# A nanobody against a single-stranded DNA-binding protein

The starting design is a nanobody that sits across a helix of its target, a single-stranded DNA-binding protein from the Cyanobacteriota/Melainabacteria group. Nothing here has been assayed: every structure and every effect on binding is a model's prediction.

Target sequence: MSSNNQIVLIGRIGNEVNETLRYVNGTAVSEVSLAVNRPGRNRDGERITDWVRCEFWDRQAEVLSQYAQKGGLISVAGALRIDSWEKDGQRRQKVFVRAHHFEFLGARQRHEEAAPAEAAA

Starting nanobody: QVQLQESGGGLVQAGGSLRLSCAASAALSSFDVWGWYRQAPGKERAAAAAANKNGKTTAADSVKGRFTISRDNAKNTVYLQMNSLKPEDTAVYYCAAFRVTGRFKEYWGQGTQVTVSS

Computed backbone of the complex, before any changes:
């Protein structure tokens, strides 16, 4: 039996994607820390932002590392992944979206430098 | 209907140099990223080098310092300068161009063979 595992997000890039580019067995991998605002505001009138780790592979990883800019608005589609391992007797987890699609929704670098990069993983 | 055409491949001795060219049927300014990819026999296609319209370039670790991507906007041509070639650089080299504003689109050439003899 197969299961359905789909995530679609719209948010703003919060990191320097080019700095995340690496190669695993010759295949490119890059990471976007995506700022996703919750609807509404907290008690202080501030927006609540969820930071979602998105992982891109191959051509998309390389293209994003070349083109993506902090503050850029993108749509990301993929599957939720939870990688687990043990180190020194402790279980570790990495939760991320394994992305298979993105679409830039607009380049608003000068007018919408909103999300702080340091909130990323 | 964008077309990309590679040229400049061929046979070269180890330690030699080649310059690949990729002519585009559309203005290079209509793309956001350009890249060169290669596929060795029995292996998956892998990135060699890429550039964006702001002049930023990257190269895979295996070719860093030996391969340089460049372009001539007036000729709508992207280049790959390959120096200090090794037998492991033997592959079909593909030119690629990408539009990432809006919907992601990718365009590929037909490939050109590069063979490096020992």
């Amino acid at each position: 039996m197969s299961s359905n595992n789909q995530i679609v997000l719209i948010g703003r890039i919060g990191n320097e994607v080019n700095e995340t580019l690496r190669y695993v067995n010759g295949t490119a991998v890059s990471e976007v820390s995506l700022a996703v605002n919750r609807p509404g505001r907290n008690r202080d009138g501030e927006r609540i932002t969820d930071w979602v780790r998105c992982e891109f592979w191959d051509r998309q990883a390389e293209v994003l590392s070349q083109y993506a800019q902090k503050g850029g608005l993108i749509s990301v589609a993929g599957a939720l992944r939870i990688d687990s391992w043990e180190k020194d007797g402790q279980r570790r987890q990495k939760v991320f979206v394994r992305a298979h699609h993105f679409e830039f929704l607009g380049a608003r670098q000068r007018h919408e430098e909103a999300a702080p990069a340091e909130a990323a993983a | 209907q964008v077309q990309l055409q590679e040229s400049g491949g061929g046979l070269v001795q180890a330690g030699g140099s080649l310059r690949l060219s990729c002519a585009a049927s559309a203005a290079l300014s209509s793309f956001d990223v350009w890249g060169w990819y290669r596929q060795a026999p029995g292996k998956e296609r892998a990135a060699a080098a890429a550039a964006n319209k702001n002049g930023k370039t990257t190269a895979a670790d295996s070719v860093k310092g030996r391969f340089t991507i460049s372009r001539d906007n007036a000729k709508n041509t992207v280049y790959l300068q390959m120096n200090s070639l090794k037998p492991e650089d033997t592959a079909v080299y593909y030119c690629a161009a990408f539009r990432v504003t809006g919907r992601f689109k990718e365009y590929w050439g037909q490939g050109t063979q590069v063979t490096v003899s020992s």

Numbering runs sequentially along each chain, without an antibody scheme, and substitutions are always in the binder. CDR1 rests on the target's V63, Q66 and Y67, while CDR2 hydrogen-bonds around Q66. CDR3 covers a hydrophobic patch where the helix meets the target's strand residues F102 and F104, and the binder's E106 forms a salt bridge with the target's R59. Each design is built on the best design so far and compared with it.

## CDR2 and CDR3 along the helix

Is T58->L with G102->N a gain-of-affinity pair? No, predicted affinity falls. In CDR2, T58 hydrogen-bonds to the target's Q66, which leucine's side chain cannot do. In CDR3, G102 makes a backbone hydrogen bond with the target's F104, perhaps helped by glycine's flexibility. The model cannot place this design reliably, and either change could be responsible.

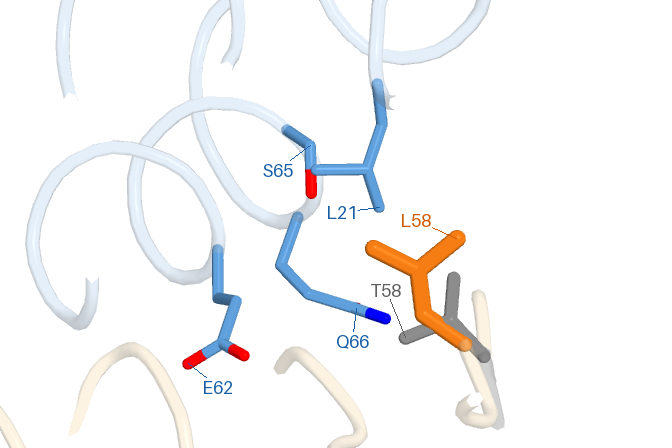
T58->L beside the target's L21, E62, S65 and Q66, with the old side chain gray, the new one orange and the target blue. Only one of the repeated predictions is pictured each time, with dashes for its possible hydrogen bonds; some don't hold up in repeat predictions, and the text doesn't count them.

Consider V100->E. Does it raise, lower or preserve binding? It lowers predicted binding. The binder's V100 nestles among the target's V63, Y67, F102 and F104, and with glutamate no dependable complex emerges. Burying a charge among these rings is probably costly.

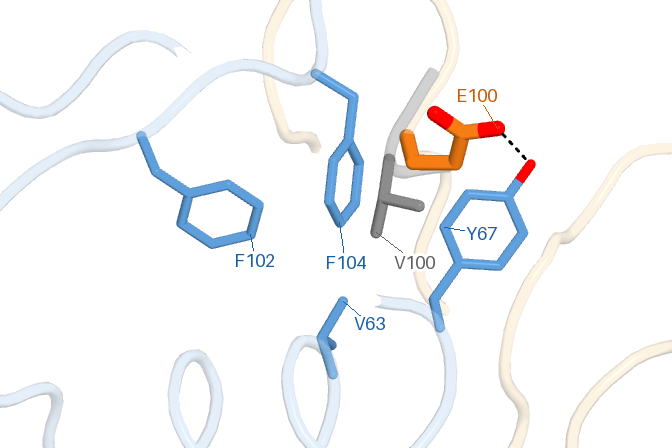
V100->E among the target's V63, Y67, F102 and F104.

Does V100->L reduce affinity? Yes, modelled affinity decreases, and the placement is again uncertain. Leucine is hydrophobic like valine, but longer and branched farther from the backbone, so this patch seems to select for shape as well.

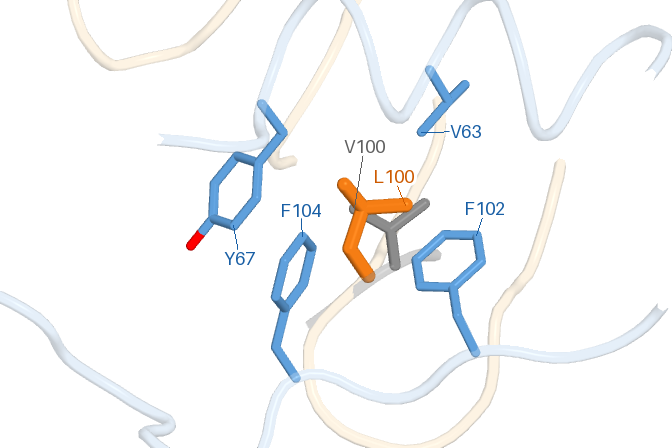
V100->L with the target's V63, Y67, F102 and F104.

What is your verdict on A50->F, V100->T, F104->Y and E106->D together: help, hindrance or neither? A hindrance to predicted binding, with no clear docking. Phenylalanine adds bulk beside the target's Q66, threonine and tyrosine bring hydroxyls to the hydrophobic patch, and aspartate shortens the reach to the target's R59. Their effects cannot be separated.

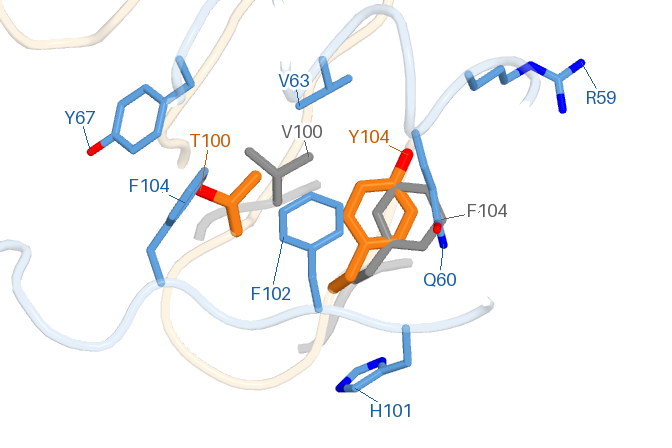
V100->T and F104->Y near the target's R59, Q60, V63, Y67, F102 and F104.

Does F98->L with V100->F weaken binding? Yes, the model predicts so, and it settles on no arrangement. Both original CDR3 side chains lean on the target's V63. Removing a ring at one position and adding one at the other plausibly spoils that fit. The starting design remains the best so far.

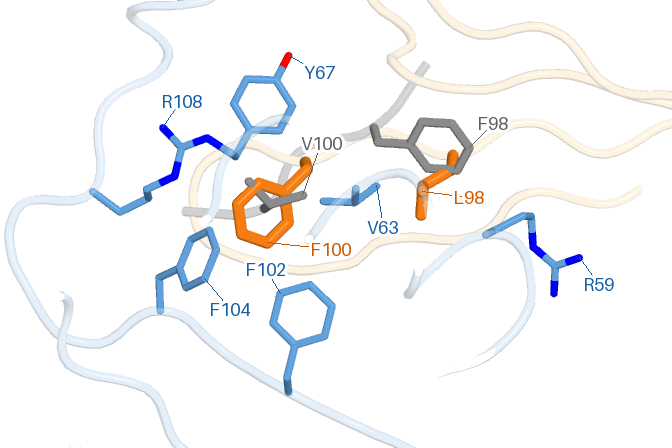
F98->L and V100->F around the target's V63, Y67, F102 and F104.

## The CDR3 loop and its partners

True or false: T101->Q changes binding very little. False; predicted binding improves greatly, and the substitution is kept. Threonine only grazes the target's Y67 and F104, whereas glutamine hydrogen-bonds to Y67 and lies against A107, so extra reach may be what helps.

The framework also engages: the binder's R45 forms a salt bridge with the target's D58, and its A46 and A47 meet the target's G26 and Y23. The binder's Y37 gives up its hydrogen bond to the target's E62.

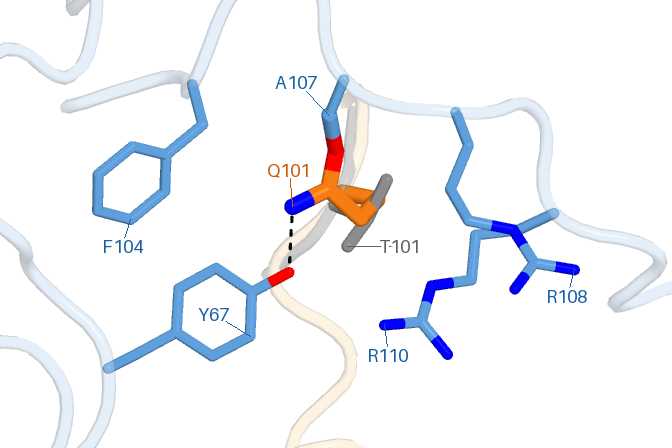
T101->Q near the target's Y67, F104, A107 and R108.

Is R99->A a gain-of-affinity substitution? No, computed affinity drops sharply and the binder has no reliable position. The contacts do not explain this, since R99 has no steady partner on the target. It may support the shape of CDR3.

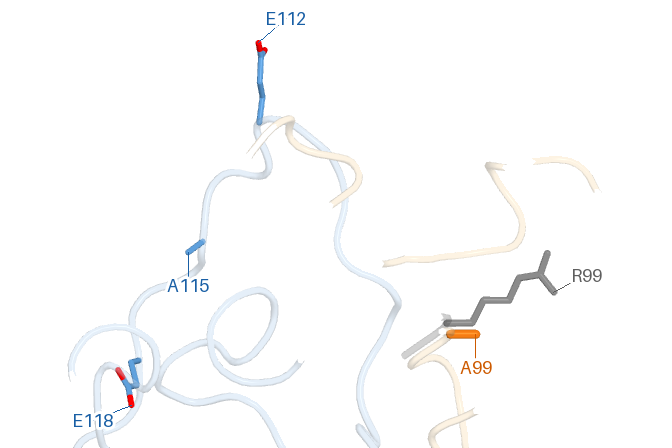
R99->A with the target's E112, A115 and E118.

Consider A51->S with F104->L. Does the pair raise, lower or preserve binding? It raises predicted binding, and both are carried forward. Position 51 skims the target's Q66 before and after. The binder's L104 keeps phenylalanine's contact with the target's F102 but lets go of V63.

Elsewhere, the binder's A50 settles against the target's Q66, while its T58 loses a hydrogen bond to E62 and its V100 leaves F102. These shifts offer no clear reason for the gain.

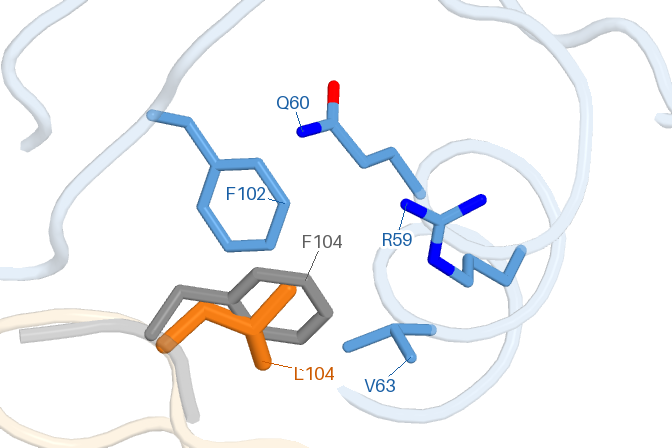
F104->L beside the target's R59, Q60, V63 and F102.

Do K56->Q, T58->I, Q101->D and E106->K together reduce affinity? Yes, predicted affinity falls steeply, with no trustworthy complex. They alter the contact with the target's N18, remove the hydroxyl that bonds to Q66, shorten the side chain reaching Y67, and put a positive charge opposite R59. That charge reversal is a natural suspect, but it is not isolated.

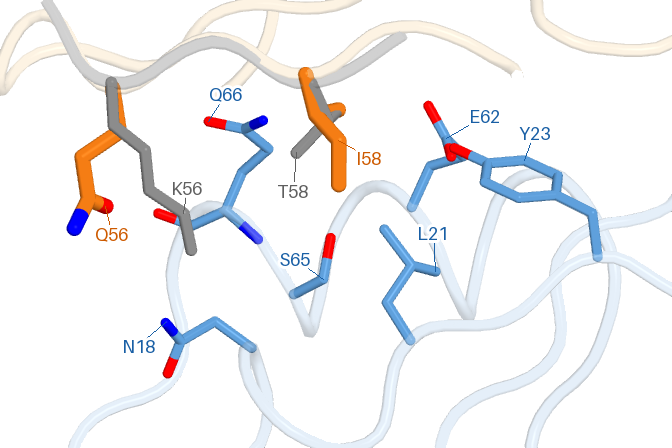
T58->I and K56->Q near the target's N18, L21, S65 and Q66.

## CDR1 and its neighbors

Would you call D32->N a help, a hindrance or neither? A hindrance, the model predicts. Asparagine rests on the target's Y67 just as aspartate does, and the binder's R103 gains a salt bridge with the target's E103. However, the binder's A50 loses contact with the target's Q66, and its N52 loses a backbone hydrogen bond there. Removing the charge may subtly unseat CDR2.

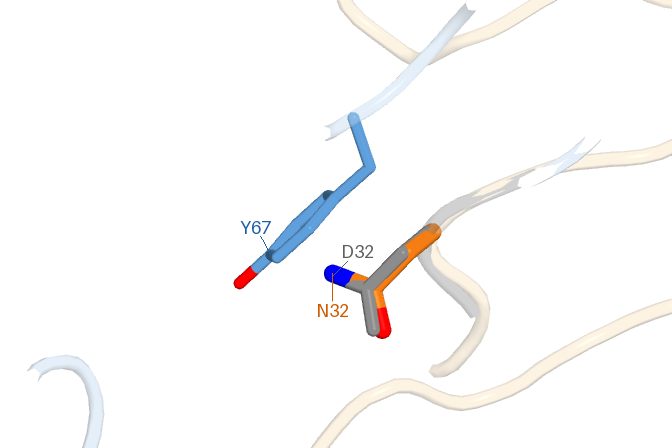
D32->N beside the target's Y67.

Does combining V33->L, S51->A, F98->Y and R103->S weaken binding? Yes, predicted binding is much weaker and the docking uncertain. The binder's V33 fits against the target's V63 and Q66, where leucine may be too long, and its F98 lies on R59 and V63. Positions 51 and 103 make only glancing contact. No single substitution can be blamed.

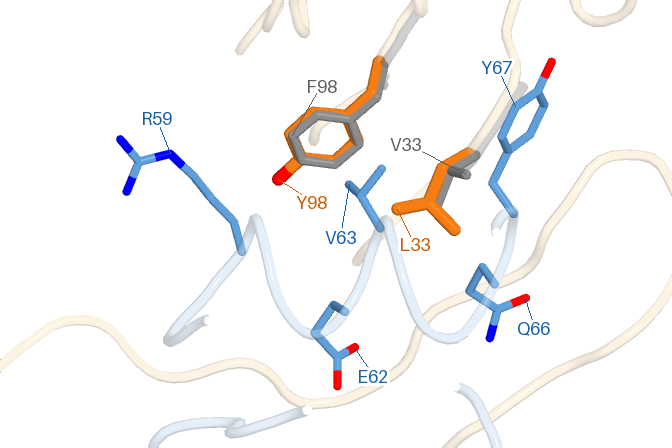
V33->L and F98->Y near the target's R59, V63, Q66 and Y67.

True or false: V33->R with N52->Q changes binding very little. False; modelled binding deteriorates badly. Arginine leaves valine's place on the target's V63 and Q66 to lie along R59 and form a salt bridge with E62. Glutamine still touches the target's Q66 but lacks asparagine's hydrogen bonds to it.

The whole binder shifts, and its Y37, A50 and T58 lose contacts with the target's R59, Q66 and L21, respectively. The new salt bridge apparently cannot repay these losses.

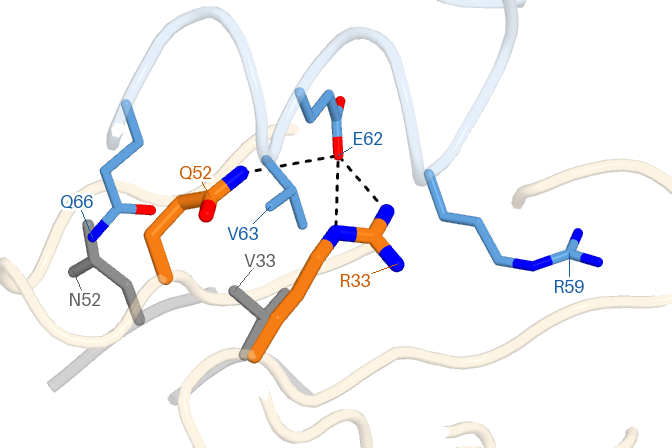
V33->R and N52->Q with the target's R59, E62, V63 and Q66.

Is D32->F a gain-of-affinity substitution? No, expected affinity plummets, and the model cannot seat the binder with confidence. A ring might look suited to the target's Y67, but taken with the asparagine result, this suggests a preference for a small acidic side chain.

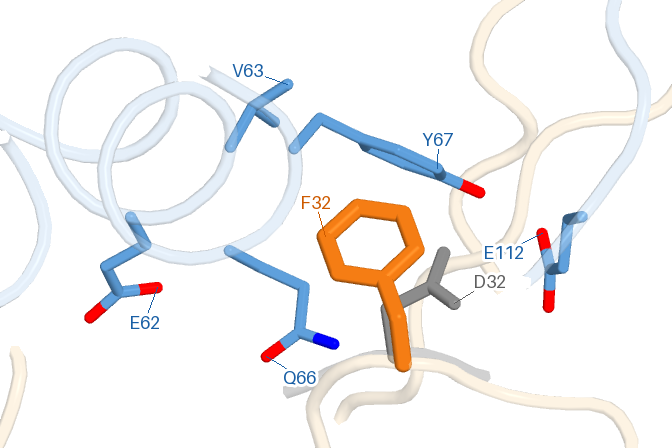
D32->F near the target's V63, Q66 and Y67.

## Around CDR2 and CDR3

Consider S51->N, V100->A, G102->S and E106->I. Do they raise, lower or preserve binding? They lower predicted binding greatly, leaving the arrangement unresolved. Alanine offers less surface to the target's Y67 and F104, and isoleucine cannot form the salt bridge with R59. Both are plausible costs, though the changes at the lightly touching positions 51 and 102 could contribute.

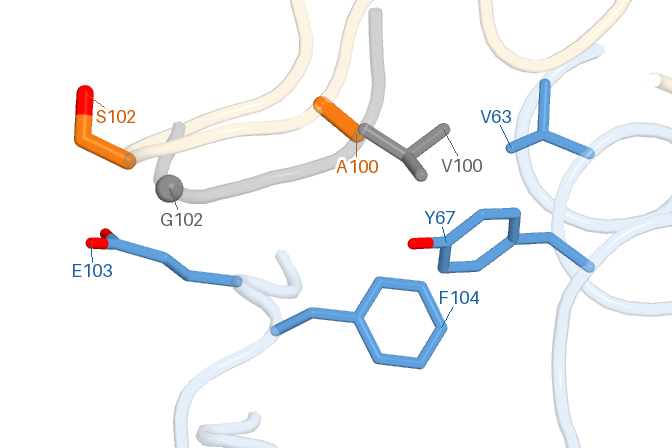
V100->A and G102->S near the target's V63, Y67, E103 and F104.

Does Q101->F reduce affinity? No, predicted affinity seems steady, and glutamine stays. Phenylalanine forfeits the hydrogen bond to the target's Y67 and merely brushes R108, while the binder's T58 regains its bond to the target's E62. The Y67 bond therefore looks dispensable, and glutamine's advantage over threonine may owe more to size.

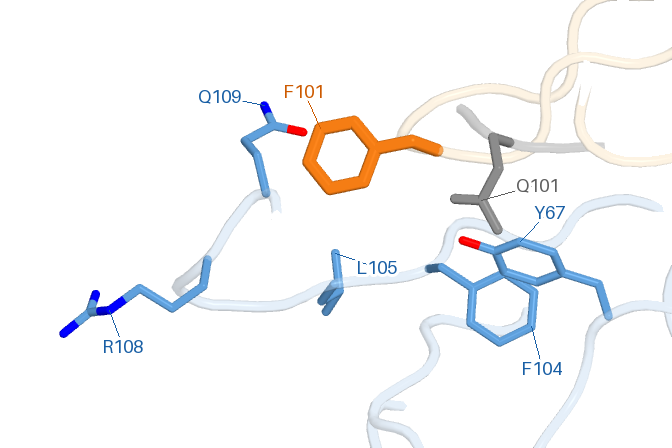
Q101->F with the target's Y67, F104 and R108.

And your verdict on K53->R, N54->E, T57->L and F98->Y? A help to predicted binding, and all four are kept. The binder's K53 and N54 have no steady target contacts, but their replacements engage the target's C-terminal tail. R53 makes a backbone hydrogen bond with A114, despite lying near the like-charged R108, and E54 hydrogen-bonds to H111 and the backbone of E112.

The binder's L57 stays marginal, and its Y98 retains phenylalanine's contacts with the target's R59 and V63. Its Y37 bonds to E62 again, while its A50 loses some contact with Q66. The tail contacts are an appealing explanation, but the credit belongs to the set.

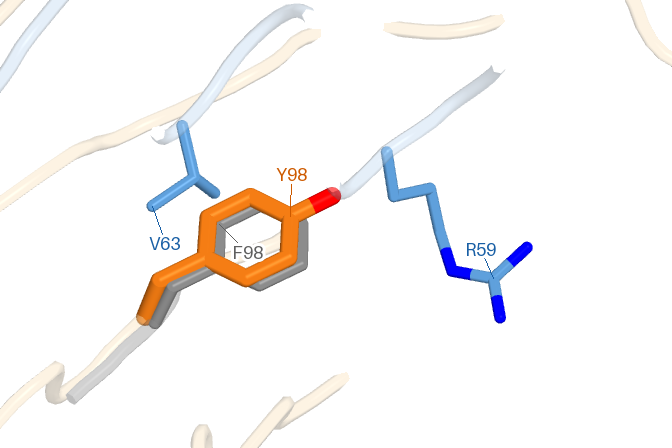
F98->Y beside the target's R59 and V63.

Does V33->F with N52->L weaken binding? Yes, severely in the prediction, and no convincing complex forms. Both positions touch the target's Q66. Phenylalanine may crowd it, and leucine lacks the amide that contributes to asparagine's hydrogen bonding there.

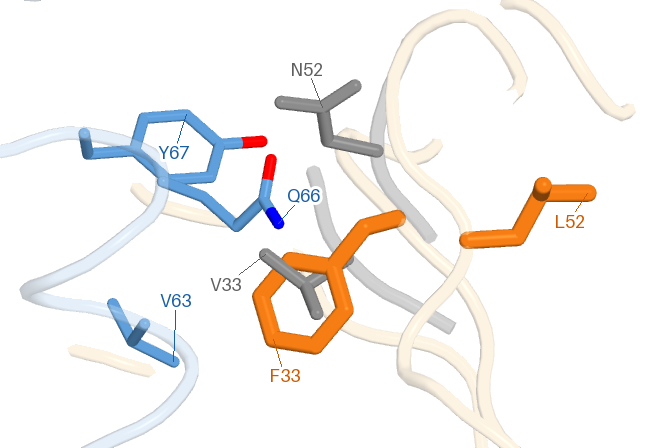
V33->F and N52->L near the target's V63, Q66 and Y67.

True or false: A50->V, R53->Y, G55->H and V100->I together change binding very little. False; computed binding deteriorates sharply. V50 touches the target's Q66 without alanine's backbone hydrogen bond, and I100 keeps valine's contacts with Y67 and F104. Along the target's tail, tyrosine trades A114 for Q109 and R110, and histidine bonds to E113.

The binder shifts, and CDR1 gains bonds to the target's R110, but the framework loses its hold on Y23 and G26. That exchange may be the cost.

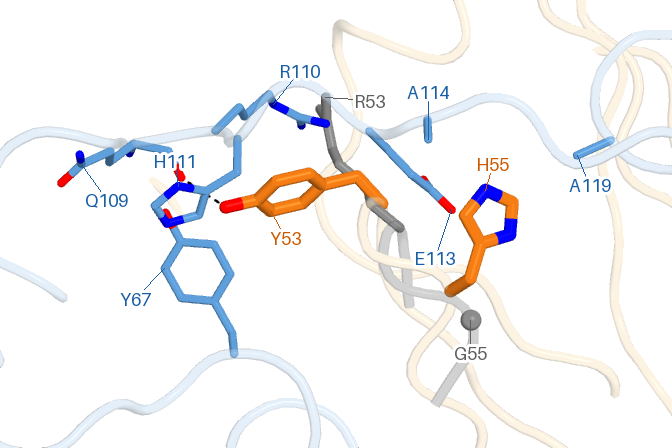
R53->Y and G55->H with the target's Q109, R110, E113 and A114.

## The interface as a whole

The best design overall carries A51->S, K53->R, N54->E, T57->L, F98->Y, T101->Q and F104->L. It is predicted to bind far better than the starting design, with a confidently modelled interface.

Its sequence: QVQLQESGGGLVQAGGSLRLSCAASAALSSFDVWGWYRQAPGKERAAAAASNREGKLTAADSVKGRFTISRDNAKNTVYLQMNSLKPEDTAVYYCAAYRVQGRLKEYWGQGTQVTVSS

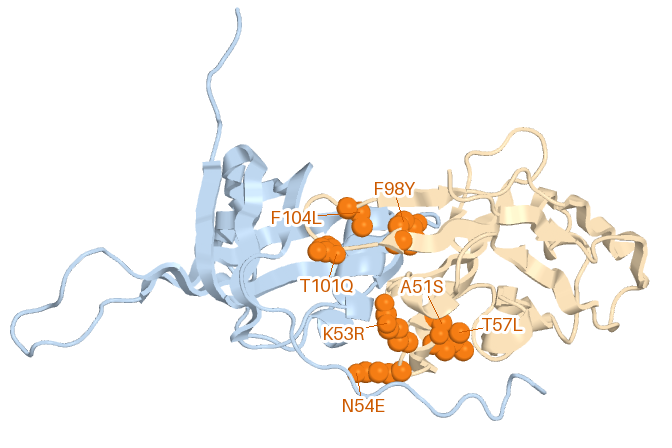
The whole final complex, with the target pale blue, the binder pale orange and side chains that differ from the start as orange spheres.

The predictions favor a close fit to the target's helix. Around Q66, that means a compact V33 and A50 on the binder, with N52 and T58 for hydrogen bonding. Beside Y67, it means aspartate at binder position 32. Over the hydrophobic patch of V63, Y67, F102 and F104, the binder does best with a ring at 98, valine at 100 and leucine at 104, while its acidic E106 answers the target's R59.

At the edges, the predictions favor glutamine or phenylalanine over threonine at binder position 101, polar CDR2 contacts with the target's tail, and framework contact with its Y23 and G26. They favor keeping the binder's R99, although it has no steady target partner. They argue against charge or extra length at 100 and against replacing D32. With less certainty, because these came in combinations, they also argue against bulk at 33 and 50, losing the polar groups at 52 and 58, and removing the acid at 106.